An arginine projects from a helix of the target, an Actinomycetota protein described as the cytotoxic translational repressor of a toxin-antitoxin stability system. In the starting model, the heavy chain of an antibody Fv gathered around it.

Target: MTWELTFLPEARDDLRALDGSQRLRVMKALAKVQTNPLPASEGGYGKPLGNKRMSQLSGLMKVKLKKDGIRIVYKVERVEHAMRVVVIGLRCDDEVYREALKRRESHGL

Starting Fv: VH: QVQLVQSGAEVKKPGASVKVSCKASGYTSTSPVIHWVRQAPGQGLEWMGYINTETGRTKYNEKFRGKATMTSDTSASTAYMELSSLRSDDTAVYYCARDLSFFGAMAYWGQGTTVTVSS VL: DIVMTQSPSTLSASVGDRVTITCKASQDILFFVAWYQQKPGKAPKLLISDATSLQSGVPSRFSGSGSGTEFTLTISSLQPDDFATYFCQQYYTSPATFGQGTKLEIK

Modelled complex:
């Protein structure tokens, strides 16, 4: 029961900006998470965002490619049975999360 | 079936500018990115950059930074490239091209626009 | 910038011949290579993407191979329509770059 993988337009731009090795590793990681993108507490691969310090991130999940320094932020769309990629970034956590919130607001997520 | 139709040939003097258009038609449900590629007479192909017509995001080959300006009008399904401060070595055929589903492989090409710069 | 070097620059061949055009990248680019055909006065036409994937509508006599730094385009049995200039192109990283071209001429 693989979930549908979708991207915000800005996240597709993020992916295009990576080099080919990085794009391949991101797509491989997403293919794995796509099999169960739910939070780990529900048996999935998802690592929830939105603790007491950053409650505005609630409902978003992260994937971190440590060796590449790449962070991926996505949202689970349970009704649509989809995972929607919001940000792919080489930036530090604060910058990636700030961008995720900006995109969340502009797309009504 | 995707078609890219470019504006007609231009003859310009040094110092002038030119704006080339590229109108897309047909189904384009996968990739909104338009590339610009130039080919000087008797020469190979040179990538100038792209514009994402959905987001407005551009990427320029550094060689053409400041020479080329890429814009788009989504309501008209048209991408534009403006060349400024023309010199004789800007004489070339300029192509627009669309990648559909993969990054940088250009599946559909316009017919080309010849820009001639002469005194 | 990644330099794409094609060989040979010019190739003379006869209808029915098998021909191979080689493209070398200045660094490892995995499989992010496209091949194009261009006839005089015409736009390039995409033949192959991702090193090996044949574009829809392209005859099966065309094939691509390679990975890493060395790539080949093969035409298994030349037809009259195949006499043209061929370009490889990398899209591993910006700026995208093309090989200098290989002109395939009738012998």

Numbering runs sequentially along each chain; H: and L: mark the binder's heavy and light chains, and target residues have no prefix. All structures and outcomes here were computed, and none was measured.

That arginine, Arg16, lay against H:Val33 and H:Tyr50 and formed a salt bridge with H:Asp99. CDR-H2 covered Pro9, Asp13 and Asp14, while the light chain met the stretch from Asp19 to Leu24. This design was the first baseline.

## Trial 1

H:Arg57→Asp/H:Phe103→Tyr/L:Phe32→Asn altered three loops. H:Arg57 had rested on Asp13 and paired with Asp14, H:Phe103 had touched Leu15 and Arg23, and L:Phe32 had covered Gly20. For this binder, the edits were predicted to hinder binding severely. No reliable pose emerged, though placing a carboxylate beside two target aspartates was a plausible liability.

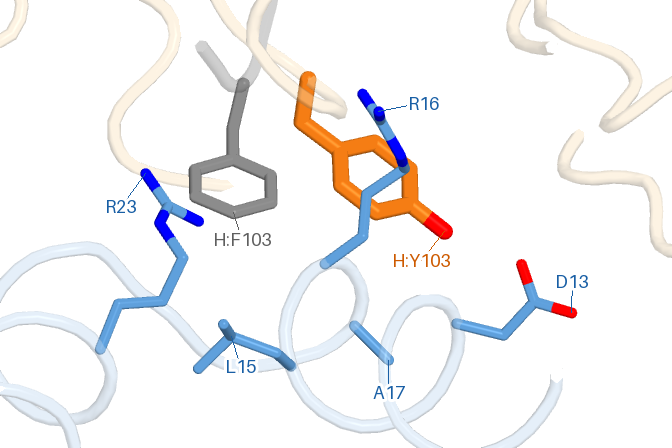
H:Phe103→Tyr laid onto the earlier pose, with the old side chain gray, the new one orange, and target residues including Leu15, Arg16 and Arg23 blue. Only one of the repeated predictions is pictured each time, with dashes for its possible hydrogen bonds; the text follows the consensus of the predictions, so the two can differ.

## Trial 2

H:Asn52→Arg/L:Leu30→Tyr replaced a hydrogen-bond partner of Asp13 and a leucine lying against Ser21. Introducing the pair brought a steep decline in predicted binding. The Fv could not be placed with confidence; either larger side chain may have crowded the interface.

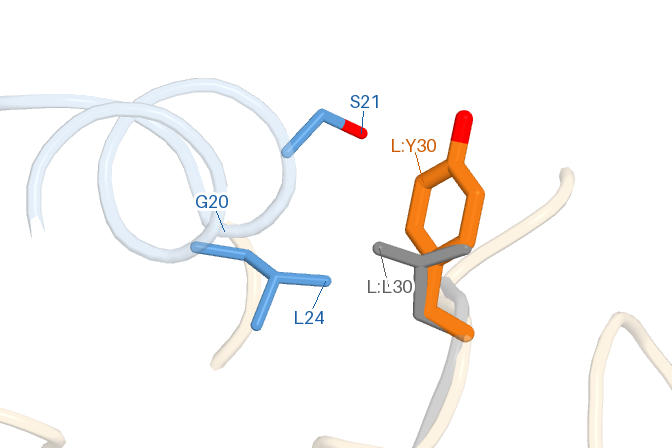
L:Leu30→Tyr overlaid on the earlier pose, near Gly20, Ser21 and Leu24.

## Trial 3

The change was H:Ala105→Gly/L:Thr93→Lys, at a CDR-H3 residue with no steady target contact and a CDR-L3 residue that grazed Asp19. The modelled hold on the target became much tighter, and this became the baseline.

Neither new residue added a contact, but H:Phe103 now reached Met27 and the backbone of L:Tyr92 hydrogen-bonded to Arg23. Glycine may have let CDR-H3 settle, or lysine may have complemented the charge of Asp19; their contributions could not be separated.

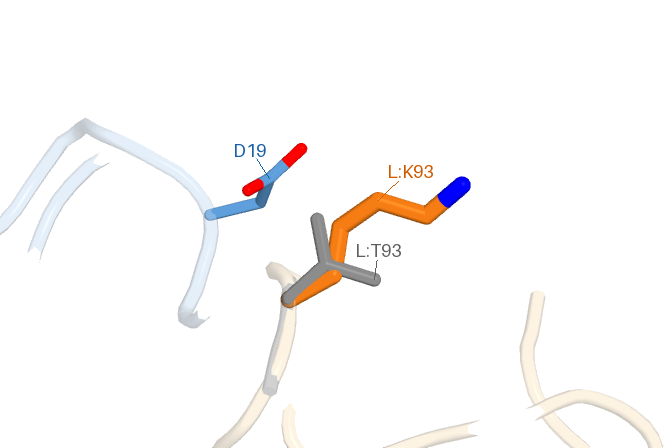
L:Thr93→Lys beside Asp19.

## Trial 4

H:Tyr50→Pro/L:Phe32→Lys/L:Tyr91→Ser removed three aromatic rings. In the baseline, H:Tyr50 lay against Arg16, L:Phe32 covered Gly20 and Leu24, and the L:Tyr91 backbone bonded to Arg23. Against the target, this made for a far worse predicted binder, with no dependable pose. Lost packing was a likely cause, and proline may also have distorted the strand entering CDR-H2.

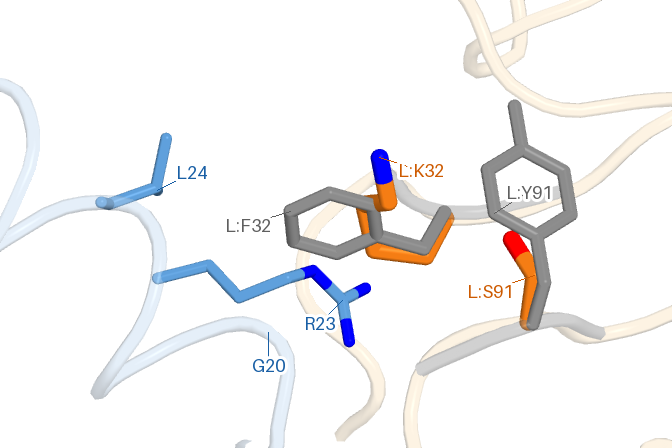
L:Phe32→Lys/L:Tyr91→Ser laid onto the earlier pose, with Gly20, Arg23 and Leu24.

## Trial 5

H:Arg57→Tyr/L:Tyr91→Val changed the arginine on Asp13 and Asp14, which also lay near the target's like-charged Arg103, and the tyrosine whose backbone met Arg23. These edits greatly hindered computed binding and left the pose uncertain. Valine has the same backbone groups, but its branched side chain might have held CDR-L3 differently, while the heavy-chain edit removed a charge facing an acidic patch.

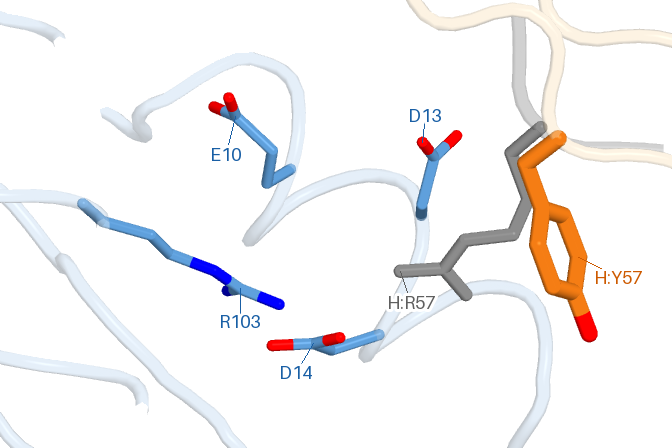
H:Arg57→Tyr on the earlier pose, among the target's Glu10, Asp13, Asp14 and Arg103.

## Trial 6

Next came H:Phe102→Gln/L:Tyr92→Lys. The phenylalanine had leaned on Leu15 and Arg16; the tyrosine had spanned Asp19 to Ser21, hydrogen-bonding to Ser21 and, through its backbone, to Gly20 and Arg23. With these edits came a large decline in predicted binding. No trustworthy contacts could be read, but flexible polar chains probably replaced the two packing surfaces poorly.

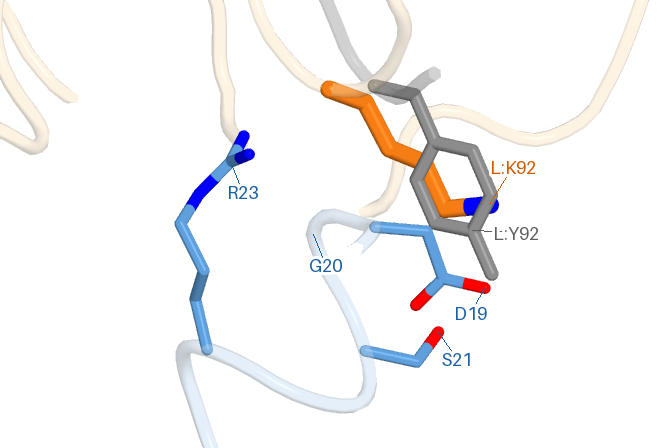
L:Tyr92→Lys with Asp19, Gly20, Ser21 and Arg23.

## Trial 7

H:Arg57→Lys/H:Asp99→Pro changed the salt-bridge partners of Asp14 and Arg16, respectively. The predicted effect was a far looser hold, without a settled pose. Lysine preserved the positive charge, so I suspected the proline, which removed a countercharge to Arg16 and constrained the base of CDR-H3.

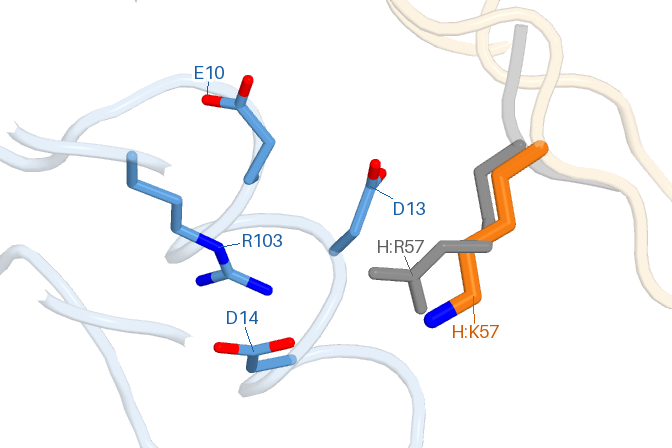
H:Arg57→Lys superimposed on the earlier pose, near Glu10, Asp13 and Asp14.

## Trial 8

H:Asn52→Arg/H:Arg57→His/L:Tyr91→Trp revisited the residues that bonded to Asp13, Asp14 and Arg23, respectively. The combination made for a much worse binder in the prediction, and its placement was unreliable. Both variants carrying H:Arg52 had now fared badly, suggesting little room there despite the attractive charge, although that edit was never tested alone.

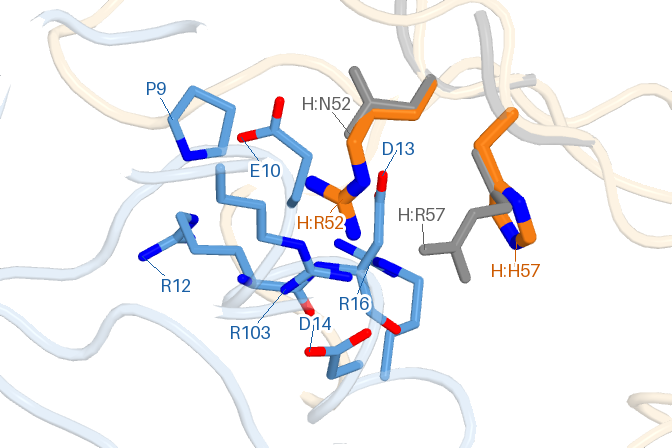
H:Asn52→Arg/H:Arg57→His on the earlier pose, with Pro9, Arg12, Asp13, Asp14 and Arg16.

## Trial 9

H:Tyr50→Leu/H:Asn52→Asp/L:Phe31→Thr replaced the rings touching Arg16 and Leu24 and the amide bonded to Asp13. For this binder, the set was predicted to hinder binding.

H:Leu50 only brushed Arg16, L:Thr31 made no steady contact, and H:Asp52 faced Asp13 with a like charge and no hydrogen bond. That repulsion and the thinner cover on Arg16 probably outweighed gains elsewhere, including a salt bridge from H:Arg57 to Asp13.

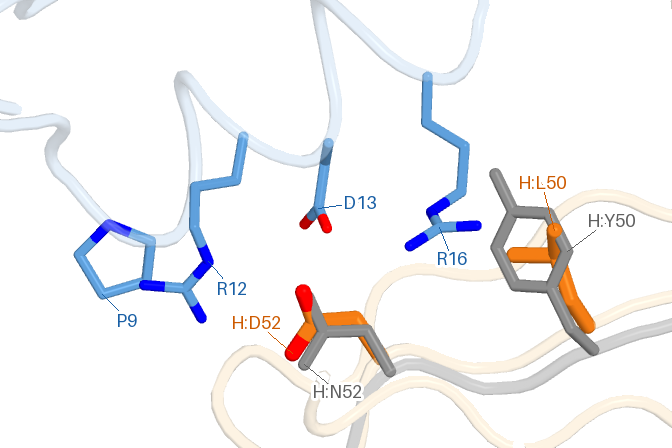
H:Tyr50→Leu/H:Asn52→Asp beside Pro9, Arg12, Asp13 and Arg16.

## Trial 10

H:Ser31→Asp/H:Phe102→Ile altered a CDR-H1 serine hydrogen-bonded to Arg16 and the ring on Leu15 and Arg16. Introducing them gave an improvement in predicted binding, and both entered the baseline.

H:Asp31 lay against Arg12 and formed salt bridges with Arg12 and Arg16, which may have more than offset its proximity to Asp13. H:Ile102 kept the ring's contacts and added Arg23. Either edit could have supplied the gain.

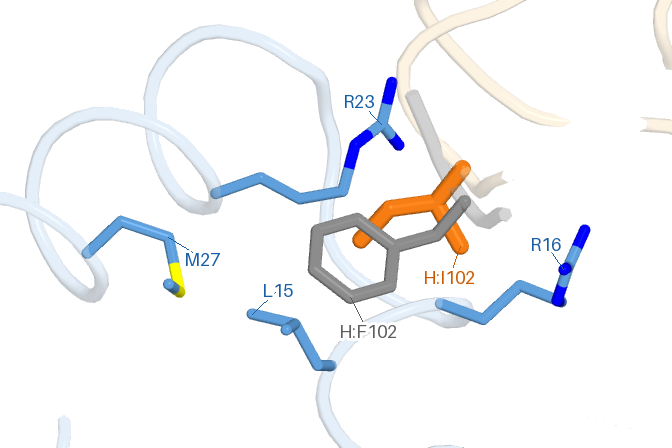
H:Phe102→Ile among Leu15, Arg16, Arg23 and Met27.

## Trial 11

The change was H:Asp31→Arg/H:Glu54→Tyr/H:Ile102→Thr. H:Asp31 had paired with Arg12 and Arg16, H:Glu54 had touched Pro9 and paired with Arg12, and H:Ile102 had met Leu15, Arg16 and Arg23. The computed hold was far looser, with no convincing pose. Removing two acids and adding a positive charge beside the target's arginines probably spoiled the electrostatic match.

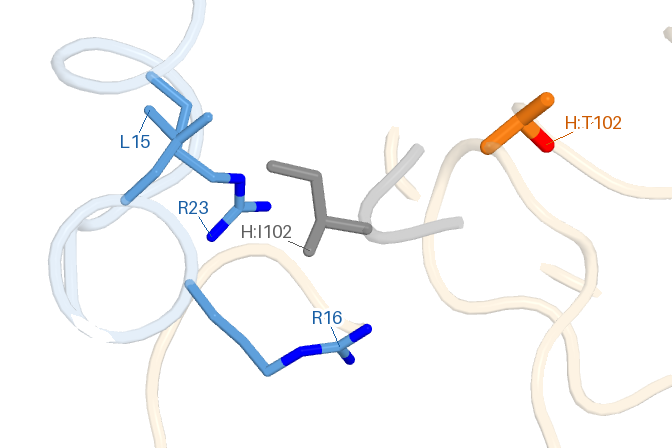
H:Ile102→Thr overlaid on the earlier pose, with Leu15, Arg16 and Arg23.

## Trial 12

H:Asp31→Glu/H:Thr55→Asn lengthened the acid bridging Arg12 and Arg16 and replaced a threonine nestled against Pro9, Glu10 and Asp13. Against the target, this made for a worse predicted binder.

H:Glu31 paired only with Arg16. H:Asn55 retained the threonine's hydrogen bond to Asp13 but lost its packing, while H:Glu54 left Pro9 and H:Arg57 switched its salt bridge from Asp14 to Asp13. Preserving charge and polarity was apparently insufficient without the shape.

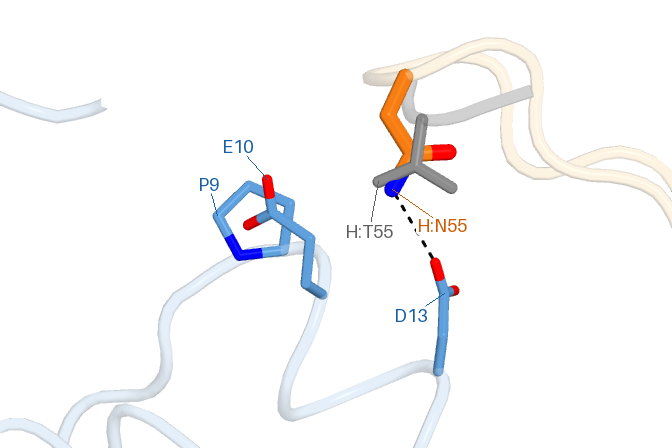
H:Thr55→Asn beside Pro9, Glu10 and Asp13.

## Trial 13

H:Thr55→Asn/H:Ile102→Ala repeated the edit beside Pro9, Glu10 and Asp13 and trimmed the side chain on Leu15, Arg16 and Arg23. Together they hindered modelled binding.

Again asparagine kept only the hydrogen bond, and H:Arg57 changed partners. H:Ala102 still touched Arg16 and gained a backbone hydrogen bond to Arg23, but lost Leu15. Reduced nonpolar contact at one or both positions seemed the likely cost.

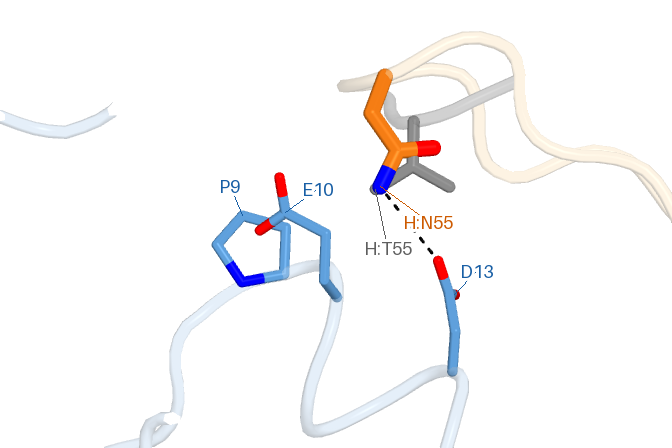
H:Thr55→Asn with the target's Pro9, Glu10 and Asp13.

## Trial 14

H:Tyr50→Glu/L:Phe32→Tyr exchanged the ring on Arg16 for an acid and added a hydroxyl to the ring over Gly20 and Leu24. What followed was a decline in predicted binding.

H:Glu50 scarcely reached Arg16 and formed no salt bridge. L:Tyr32 bonded to the Gly20 backbone but left Leu24, and H:Asp31 lost Arg12. As with leucine earlier, the replacement for H:Tyr50 seemed unable to supply the broad face on which an arginine can rest.

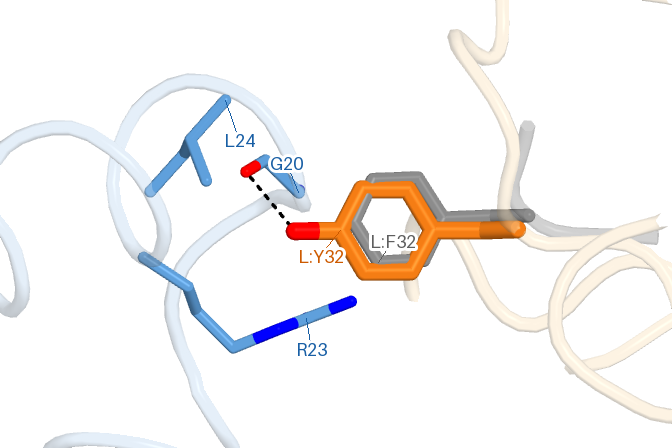
L:Phe32→Tyr near Gly20, Arg23 and Leu24.

## Trial 15

H:Arg57→Lys/L:Phe31→Ser/L:Ala96→Leu changed the arginine on Asp13 and Asp14, a ring on Leu24, and a CDR-L3 alanine with no steady target contact. The predicted hold was tighter, and all three joined the baseline.

H:Lys57 stayed against Asp13, shedding both the Asp14 salt bridge and the close approach to the target's Arg103. Neither new light-chain residue steadily touched the target, but H:Phe103 picked up Leu24. Relieved repulsion or repacking around CDR-H3 might explain the gain. Tolerance of lysine here also strengthened the case against the proline in trial 7.

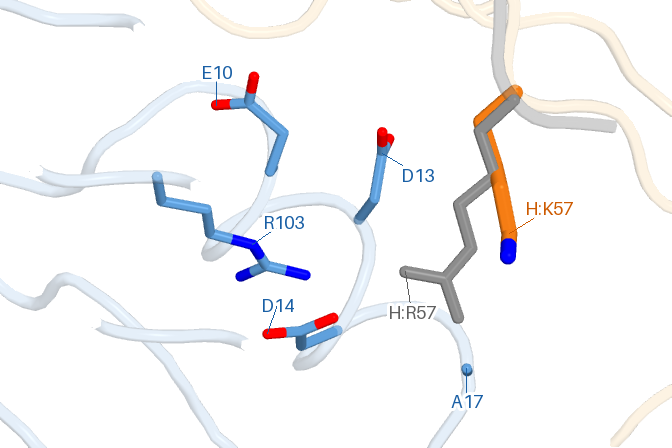
H:Arg57→Lys with the target's Glu10, Asp13, Asp14, Ala17 and Arg103.

## Trial 16

H:Thr30→Ile/H:Phe103→Leu altered a CDR-H1 residue without steady contact and the ring lying across Arg23, Leu24 and Met27. The pair made for a worse binder in the model.

Neither new side chain held a steady contact, although L:Tyr92 regained its backbone bond to Arg23. Leucine was probably too small to cover the patch that phenylalanine had spanned.

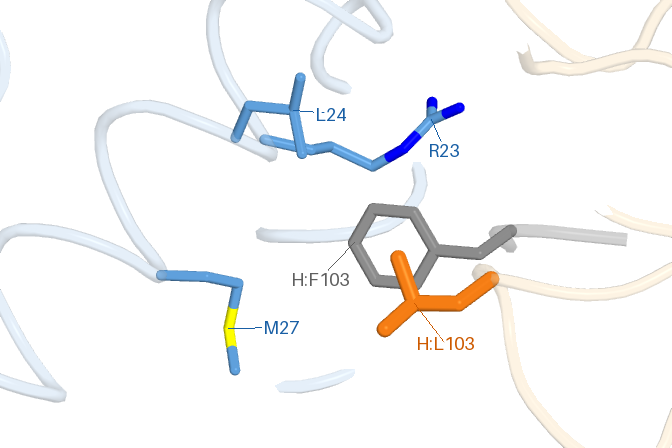
H:Phe103→Leu with Arg23, Leu24 and Met27.

## Trial 17

H:Val33→Trp/H:Thr55→Ile/L:Leu30→Glu replaced the valine on Arg16, the threonine on Pro9 and Asp13, and the leucine on Ser21. For this binder, the edits were predicted to hinder binding.

H:Trp33 spread over Arg12, Asp13 and Arg16 and hydrogen-bonded to Asp13, while L:Glu30 bonded to Ser21. However, H:Ile55 lacked the threonine's hydrogen bond to Asp13, and H:Asp31 lost its packing against Arg12 and its salt bridge to Arg16. The bulky indole may have gained its contacts by displacing more useful ones.

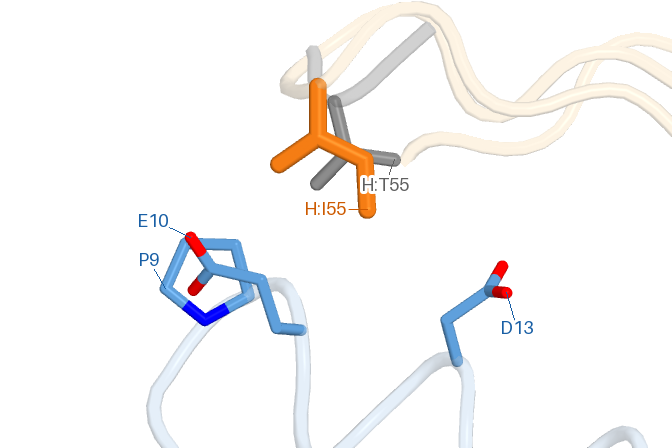
H:Thr55→Ile near Pro9, Glu10 and Asp13.

## The resulting design

The best design came from trial 15 and was predicted to bind far better than the start, with a confidently modelled interface. It carried H:Ser31→Asp/H:Arg57→Lys/H:Phe102→Ile/H:Ala105→Gly and L:Phe31→Ser/L:Thr93→Lys/L:Ala96→Leu.

Final Fv: VH: QVQLVQSGAEVKKPGASVKVSCKASGYTSTDPVIHWVRQAPGQGLEWMGYINTETGKTKYNEKFRGKATMTSDTSASTAYMELSSLRSDDTAVYYCARDLSIFGGMAYWGQGTTVTVSS VL: DIVMTQSPSTLSASVGDRVTITCKASQDILSFVAWYQQKPGKAPKLLISDATSLQSGVPSRFSGSGSGTEFTLTISSLQPDDFATYFCQQYYKSPLTFGQGTKLEIK

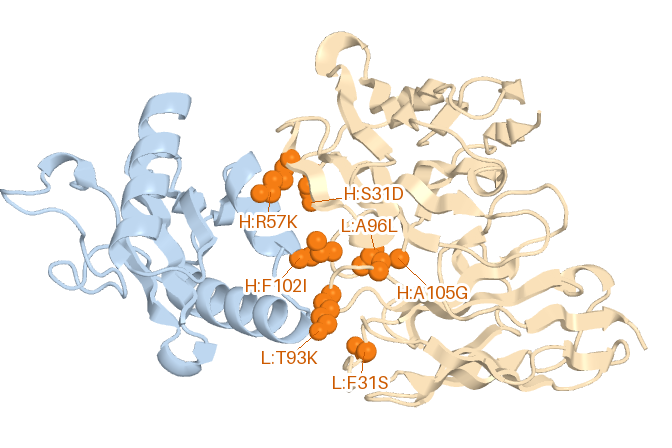
The final complex, with the target pale blue, the binder pale orange, and side chains that differ from the start as orange spheres.

## What the target wanted

Every edit came in company, so these preferences remain inferences. Around Arg12 and Arg16, the predictions favored acids at H:Asp31, H:Glu54 and H:Asp99, supported by aromatic H:Tyr50 and compact H:Val33. At Asp13 they favored small, neutral hydrogen-bond donors, H:Asn52 and H:Thr55, with positive H:Lys57 alongside.

Across Leu15, Arg23, Leu24 and Met27, they favored hydrophobic bulk from H:Ile102 and H:Phe103. Aromatic L:Phe32 and L:Tyr92 covered Gly20, where the absence of a side chain lets rings approach closely, and L:Tyr91 offered its backbone to Arg23. Edits with little or no direct contact, such as those giving H:Gly105 and L:Lys93, also accompanied predicted gains.

The predictions argued against stripping those rings, crowding CDR-H2, placing proline at H:50 or H:99, and adding acid at H:52 or H:57 or positive charge at H:31. A new hydrogen bond repeatedly failed to rescue predicted binding when close packing was lost.